The target is a bacterial ParE-like toxin domain-containing protein.

Target sequence: MKHYTSSDFWELYWKLPIEIRELADKNYELLKENPRHPSIRLKRIEELWSARVGQNYRVIGIDAPDGIQWIWIGSHADYDKFIA

Starting nanobody, numbered sequentially along the chain: QVQLVESGGGLVQPGGSLRLSCAASGFRFGLSVMNWVRQPPGKGLEWVSGISLTMAITTYADSVEGRFTIIRDNDKKMVYLQMTSLKTEDTAVYYCAKDKKNTFYITRDPSGLVSEGQGTQVTVSS

Structure prediction before any mutation:
Amino acid sequence: MKHYTSSDFWELYWKLPIEIRELADKNYELLKENPRHPSIRLKRIEELWSARVGQNYRVIGIDAPDGIQWIWIGSHADYDKFIA
Amino acid sequence: QVQLVESGGGLVQPGGSLRLSCAASGFRFGLSVMNWVRQPPGKGLEWVSGISLTMAITTYADSVEGRFTIIRDNDKKMVYLQMTSLKTEDTAVYYCAKDKKNTFYITRDPSGLVSEGQGTQVTVSS
Repeated sequence: MKHYTSSDFWELYWKLPIEIRELADKNYELLKENPRHPSIRLKRIEELWSARVGQNYRVIGIDAPDGIQWIWIGSHADYDKFIA
Repeated sequence: QVQLVESGGGLVQPGGSLRLSCAASGFRFGLSVMNWVRQPPGKGLEWVSGISLTMAITTYADSVEGRFTIIRDNDKKMVYLQMTSLKTEDTAVYYCAKDKKNTFYITRDPSGLVSEGQGTQVTVSS
């Protein structure tokens, strides 16, 4: 399974606190090693993919032919406005 | 349900400026590519401009590039079209639109877009 990132993802990423960017980087490595790692909580919601970055942040992705393209990262509160 | 409400149109002389606004609701605005399309008198829909989820990518039809600027404000769920150096050929009803399929790419084909609003009339005339 391959992972991609969009320009929009990076635009949002660089606005995050540094500790959250570092945690997102670590979670990306965990995701590549084990997509089912408990801290990641990778799941499908309708046409989207969702995963955790700590307790308070989330990422959203979409299907790619050979994996997932990550298009959004942000606070859990903002995520709930989209998903809940 | 998707709602898109356009405003800011009017009558303006050639060379003038206008700023169109679009208020969006009823969908995941922050996860939607947004577009402006227009319908000139007696013609079909024409794609004008598109913007990615943020302002990282903006694209324009050749006929408006350099004169029009698309902007979004995700906190207010607003899309804008800043128009300058207006020409009589810009006369049309303008609509904001979202991508039907949520492909997350800016399409230049108006048949793949959903416009739900009444539009806003822009008339450029002496």

All structures and binding effects described here were predicted by computation, and none was measured.

## Mutant 1: Leu31Phe

In the starting nanobody, Leu31 lay against a hydrophobic patch formed by the target's Ile60, Trp72 and Phe82. Replacing it with phenylalanine was disfavored by the calculation. The mutant could not be placed reliably on the target, perhaps because a rigid ring fitted that patch less well than leucine.

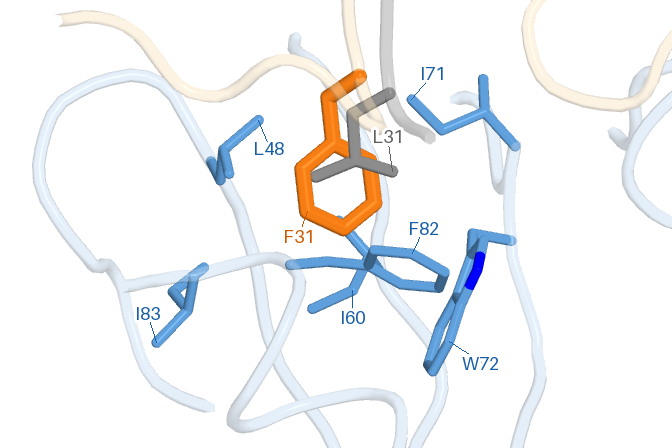
Leu31Phe, with the old side chain gray, the new one orange, and target residues including Ile60, Trp72 and Phe82 blue. Only one of the repeated predictions is pictured each time, with dashes for its possible hydrogen bonds; the discussion ignores those that don't recur across predictions.

## Mutant 2: Ile57Ser

Ile57Ser shortened a side chain that rested on Ser7 in a target helix. Predicted affinity was essentially unchanged, and the starting design remained the running best. The serine made no persistent contact, suggesting that the isoleucine's packing had contributed little.

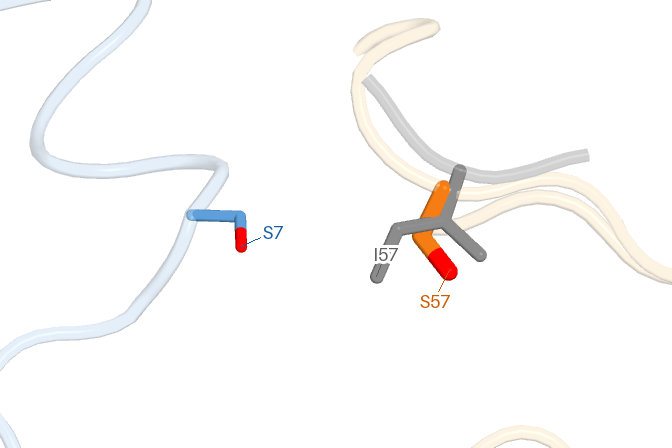
Ile57Ser beside the target's Ser7.

## Mutant 3: Met55Ser

Met55Ser replaced a methionine that had no lasting contact with the target. The predicted effect was positive, and this mutant became the running best. Ser55 only grazed target Asp8, so the contacts do not explain the gain. A small polar residue may simply have suited this binder loop better.

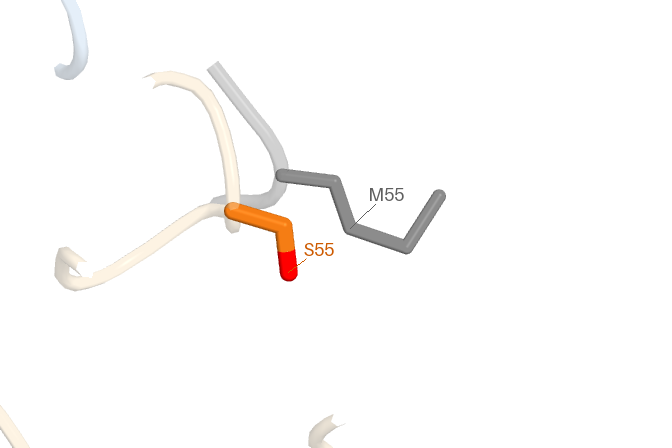
Met55Ser, with no target residue near enough to be drawn.

## Mutant 4: Leu31Pro/Ser52Ile

Leu31Pro/Ser52Ile altered both the leucine on the hydrophobic patch and a serine hydrogen-bonded to target Asp8. The pair ranked far worse than the running best, with no dependable model of the complex. Proline may have distorted the backbone, and isoleucine lacks serine's hydroxyl, but their effects could not be separated.

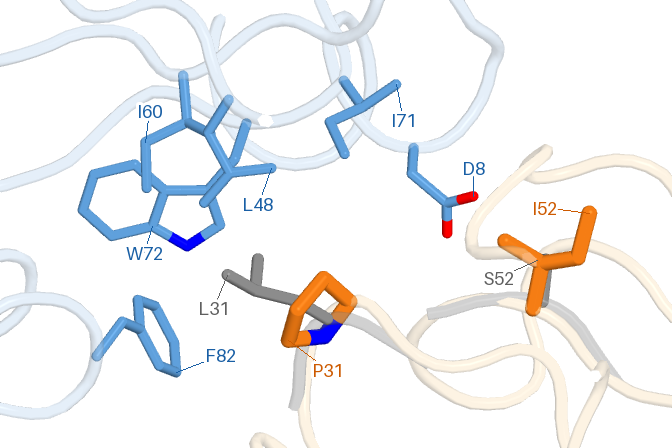
Leu31Pro/Ser52Ile laid onto the earlier design's pose, with target residues including Asp8, Ile60, Trp72 and Phe82.

## Mutant 5: Arg28Met/Ile57His

The binder's Arg28 formed salt bridges with Glu46 and Glu47 in a target loop, and both leaned on target Phe82 and hydrogen-bonded to its backbone. Binder Ile57 touched target Ser7. Arg28Met/Ile57His was a much poorer predicted binder, and its position on the target was uncertain. Losing the positive charge beside two glutamates seems the likelier cause, although neither change was tested alone.

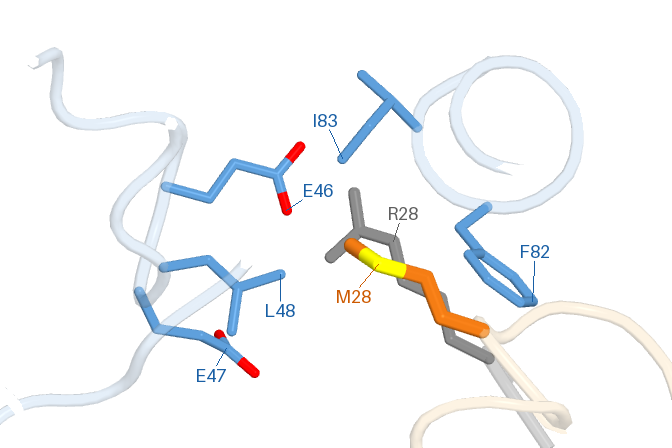
Arg28Met near target residues including Glu46, Glu47 and Phe82.

## Mutant 6: Ile57Glu/Phe104Ala

Ile57Glu/Phe104Ala changed the isoleucine on target Ser7 and removed a ring lying across the target's strand residues Ile62 and Ile71. The calculation favored this mutant, and both changes joined Ser55 in the running best.

Glu57 kept the packing on Ser7 and added a hydrogen bond to it. Ala104 still reached Ile71, while binder Arg28 gained contact with target Leu48. The new hydrogen bond, relief of crowding at position 104, or both could account for the improvement.

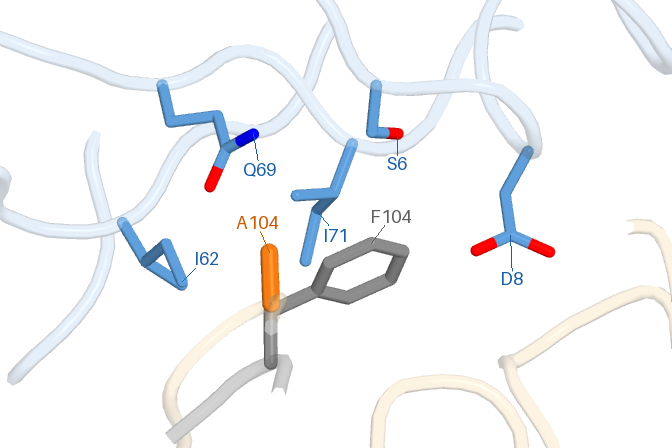
Phe104Ala with nearby target residues, including Ile62, Gln69 and Ile71.

## Mutant 7: Ser32Tyr/Leu53Ile

Binder Ser32 had no regular partner, whereas Leu53 sat against the target's Asp8 and Ile71, with its backbone hydrogen-bonded to Asp8. Ser32Tyr/Leu53Ile ranked about level with the running best and was not kept.

Ile53 reproduced the leucine's contacts. Tyr32 gained a hydrogen bond to target Glu47, while binder Asn102 lost its own bond to that residue and picked up contact with target Ile62. Trading one hydrogen bond for another may have left little net benefit.

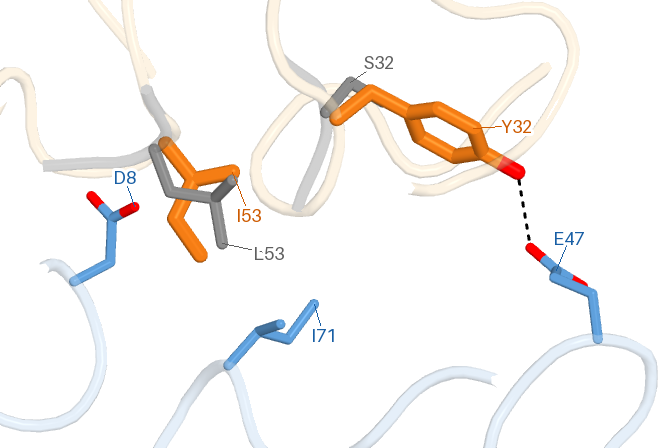
Ser32Tyr/Leu53Ile with the target's Asp8, Glu47 and Ile71.

## Mutant 8: Leu31Tyr

Leu31Tyr put a phenol ring where leucine had met the target's Ile60, Trp72 and Phe82. Predicted affinity was much lower, and no convincing bound arrangement emerged. The patch probably had trouble accommodating the extra bulk and a hydroxyl that is costly to bury.

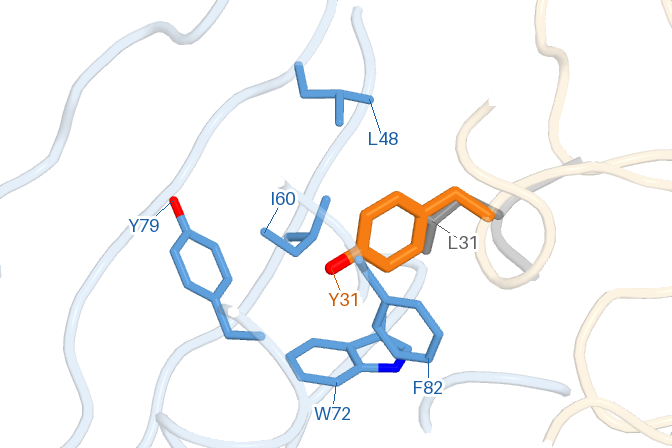
Leu31Tyr among the target's Leu48, Ile60, Trp72, Tyr79 and Phe82.

## Mutant 9: Ser52Tyr/Asn102Asp

Ser52Tyr/Asn102Asp changed two hydrogen-bonding residues, the serine paired with target Asp8 and the asparagine paired with target Glu47. The predicted effect was strongly negative. The complex could not be modelled with confidence, but tyrosine may have crowded Asp8, and aspartate would be expected to repel Glu47.

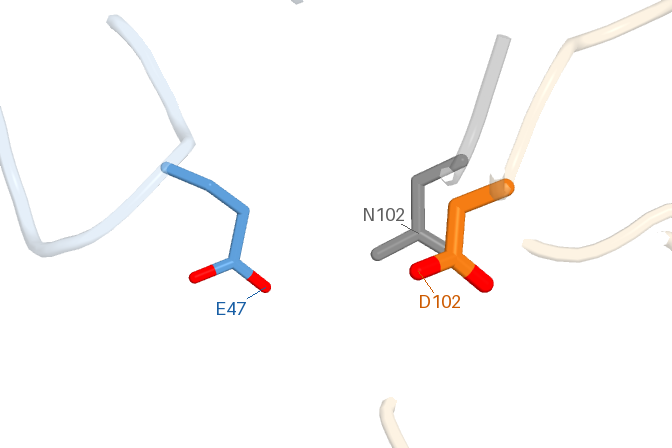
Asn102Asp next to the target's Glu47.

## Mutant 10: Thr54Val/Ala104Thr

Binder Thr54 nestled against the target's helical Asp8, Glu11 and Leu12, hydrogen-bonding to Asp8 through both backbone and side chain. Ala104 touched target Ile71. With Thr54Val/Ala104Thr, the nanobody ranked worse.

Valine, nearly the same shape as threonine, preserved the packing and the backbone bond but lost the side-chain bond. Thr104 added contact with target Ser6 and a hydrogen bond to target Gln69. The missing hydroxyl at position 54 plausibly outweighed these additions, though the larger residue at 104 may have carried its own cost.

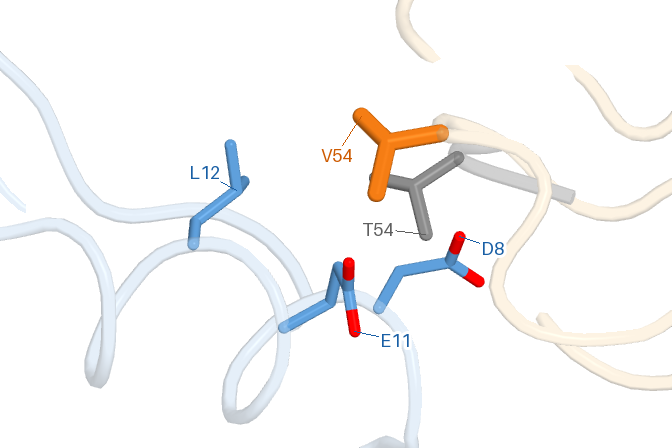
Thr54Val against the target's Asp8, Glu11 and Leu12.

## Mutant 11: Ser52Tyr

Ser52Tyr, now on its own, replaced the serine hydrogen-bonded to target Asp8. It was heavily disfavored by the calculation. Tyrosine merely brushed Asp8, binder Ala56 lost its packing against target Ser7 and Asp8, and Glu57 lost its packing against Ser7. The large ring probably pushed this stretch of the nanobody away from the helix, which could also have been enough to explain mutant 9.

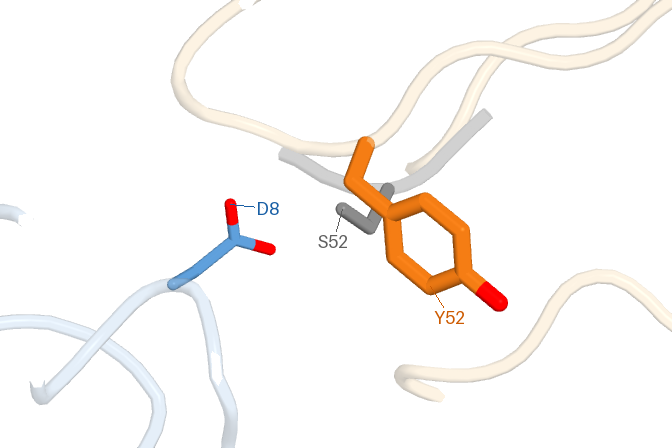
Ser52Tyr beside the target's Asp8.

## Mutant 12: Leu53Ile/Asn102Pro

Leu53Ile/Asn102Pro changed the leucine on target Asp8 and Ile71 together with the asparagine bonded to target Glu47. The result was a better predicted binder, which became the running best.

Ile53 retained the old contacts and also reached target Trp72. Pro102 gave up the hydrogen bond and settled against target Glu47 and Ile62, while binder Arg28 lost its salt bridge to Glu47. Added packing, perhaps with a stiffer loop, seems to have more than offset those losses. Leu53Ile had appeared in a neutral pair earlier, which hints at a role for proline without isolating it.

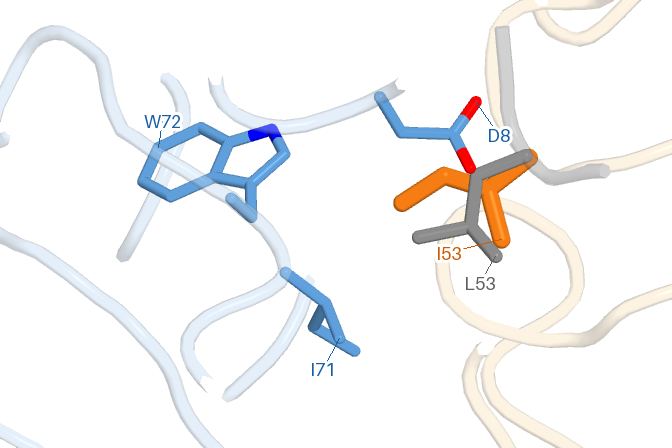
Leu53Ile with the target's Asp8, Ile71 and Trp72.

## Mutant 13: Leu31Asn

Leu31Asn exchanged the leucine on target Ile60, Trp72 and Phe82 for a polar residue of similar size. This mutant ranked far worse than the running best. Asn31 held only Phe82, and binder Arg28 shifted from the target's Leu48 and Phe82 to Ile83. Size alone was apparently insufficient: the patch seemed to need a nonpolar partner, which may also have helped position the arginine.

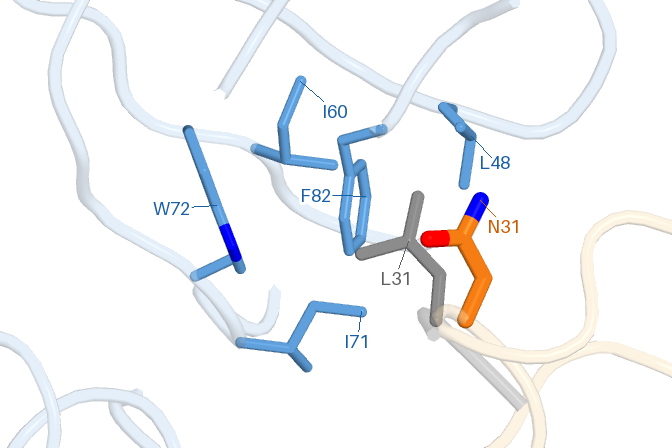
Leu31Asn facing target residues including Ile60, Trp72 and Phe82.

## Mutant 14: Ile53Tyr/Pro102Phe

Ile53Tyr/Pro102Phe introduced rings where isoleucine touched target Asp8, Ile71 and Trp72, and proline touched target Glu47 and Ile62. Predicted affinity fell sharply.

Tyr53 hydrogen-bonded to target Ser6 and the Ile71 backbone, but lost the Trp72 contact and its own backbone bond to Asp8. Phe102 additionally reached target Leu48. The new contacts may have come at the expense of the loops' fit, and either change could have been responsible.

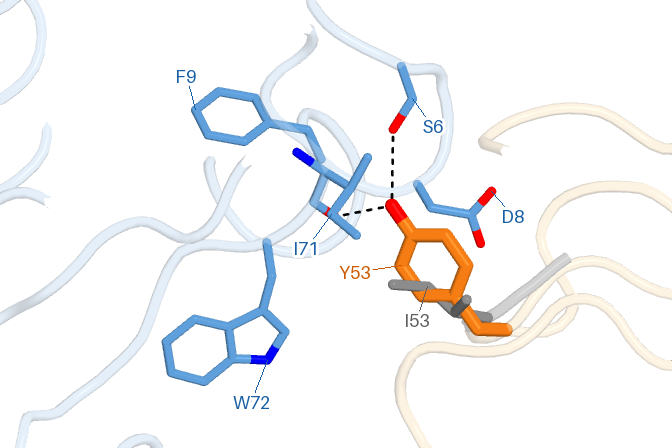
Ile53Tyr among the target's Ser6, Asp8, Phe9, Ile71 and Trp72.

## Mutant 15: Leu31Asn/Ala104Ile

Leu31Asn/Ala104Ile replaced the leucine on the hydrophobic patch and an alanine that by now rested on target Gln69. The calculation strongly disfavored the combination and gave no trustworthy placement. Asn31 had been very costly alone and probably sufficed here, so little could be inferred about Ile104 except that it offered no rescue.

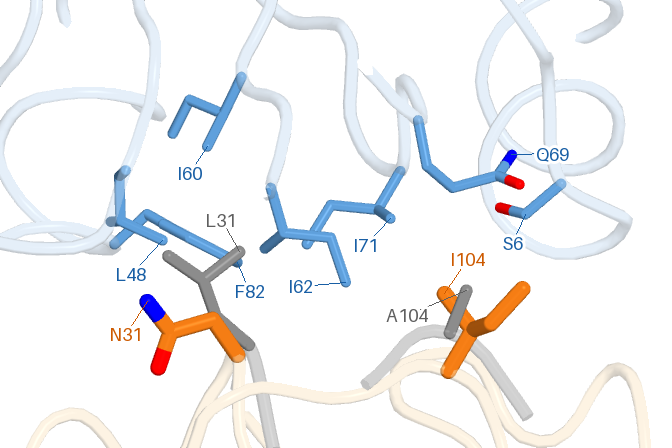
Leu31Asn/Ala104Ile with target residues including Ile60, Gln69, Ile71 and Phe82.

## Mutant 16: Arg28Gln/Thr54Phe

Arg28Gln/Thr54Phe changed the arginine that engaged target Glu46, Leu48 and Phe82, and the threonine on target Asp8, Glu11 and Leu12. This was a far poorer predicted binder.

Gln28 kept only the hydrogen bond to the Phe82 backbone. Phe54 lost the side-chain bond to Asp8 and the contact with Glu11, although binder Ala56 gained a backbone bond to Asp8. Removing both the charge and the hydroxyl likely left the target's acidic groups less well partnered.

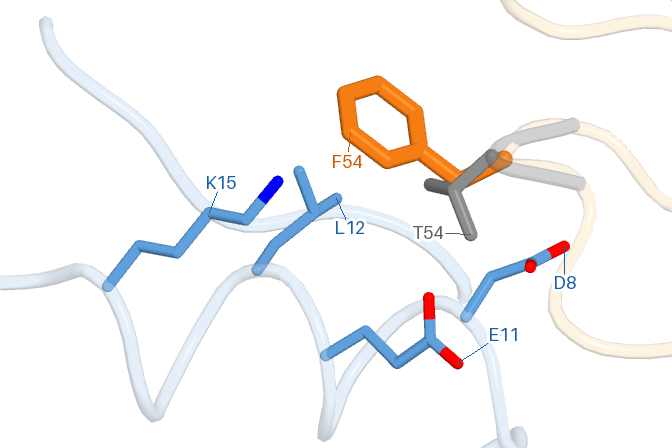
Thr54Phe beside the target's Asp8, Glu11, Leu12 and Lys15.

## The overall best

Mutant 12 was the best design, carrying Leu53Ile/Met55Ser/Ile57Glu/Asn102Pro/Phe104Ala. It ranked far better than the start, and its interface was predicted with confidence.

Final sequence: QVQLVESGGGLVQPGGSLRLSCAASGFRFGLSVMNWVRQPPGKGLEWVSGISITSAETTYADSVEGRFTIIRDNDKKMVYLQMTSLKTEDTAVYYCAKDKKPTAYITRDPSGLVSEGQGTQVTVSS

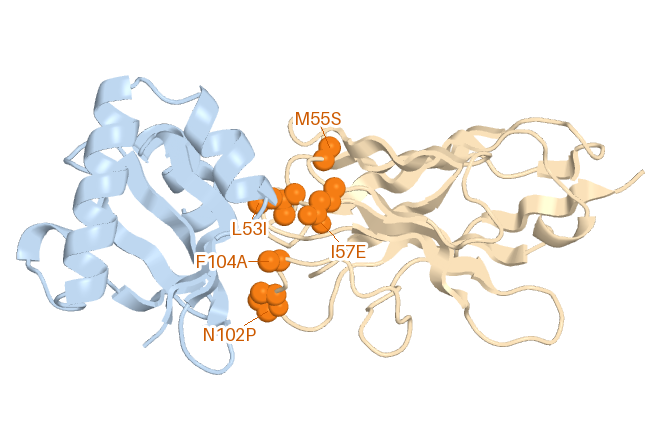
The final complex, with the target pale blue, the binder pale orange, and side chains that differ from the start as orange spheres.

## What the predictions favor

The predictions favored a binder that engaged both the target's hydrophobic patch and its Asp8 helix. On the patch, binder position 31 called for a medium-sized aliphatic side chain, with leucine preferred to phenylalanine, tyrosine and asparagine. Nearby, Arg28 supplied a positive charge for target Glu46 and a long side chain for target Leu48 and Phe82. Both double mutants that removed it ranked far worse.

At the helix, the preferred arrangement gathered binder Ser52, Ile53 and Thr54 around target Asp8, with small hydroxyl-bearing residues flanking an aliphatic one. Serine was favored over methionine at 55. Glu57 hydrogen-bonding to target Ser7, and compact Pro102 and Ala104 against the target's strands, also belonged to the best design, though each arrived with a second change.

The calculations argued against aromatic or polar residues at 31 and bulk at 52. More tentatively, from paired changes, they discouraged rings at 53, 54 and 102, loss of the hydroxyl at 54, and a negative charge facing target Glu47.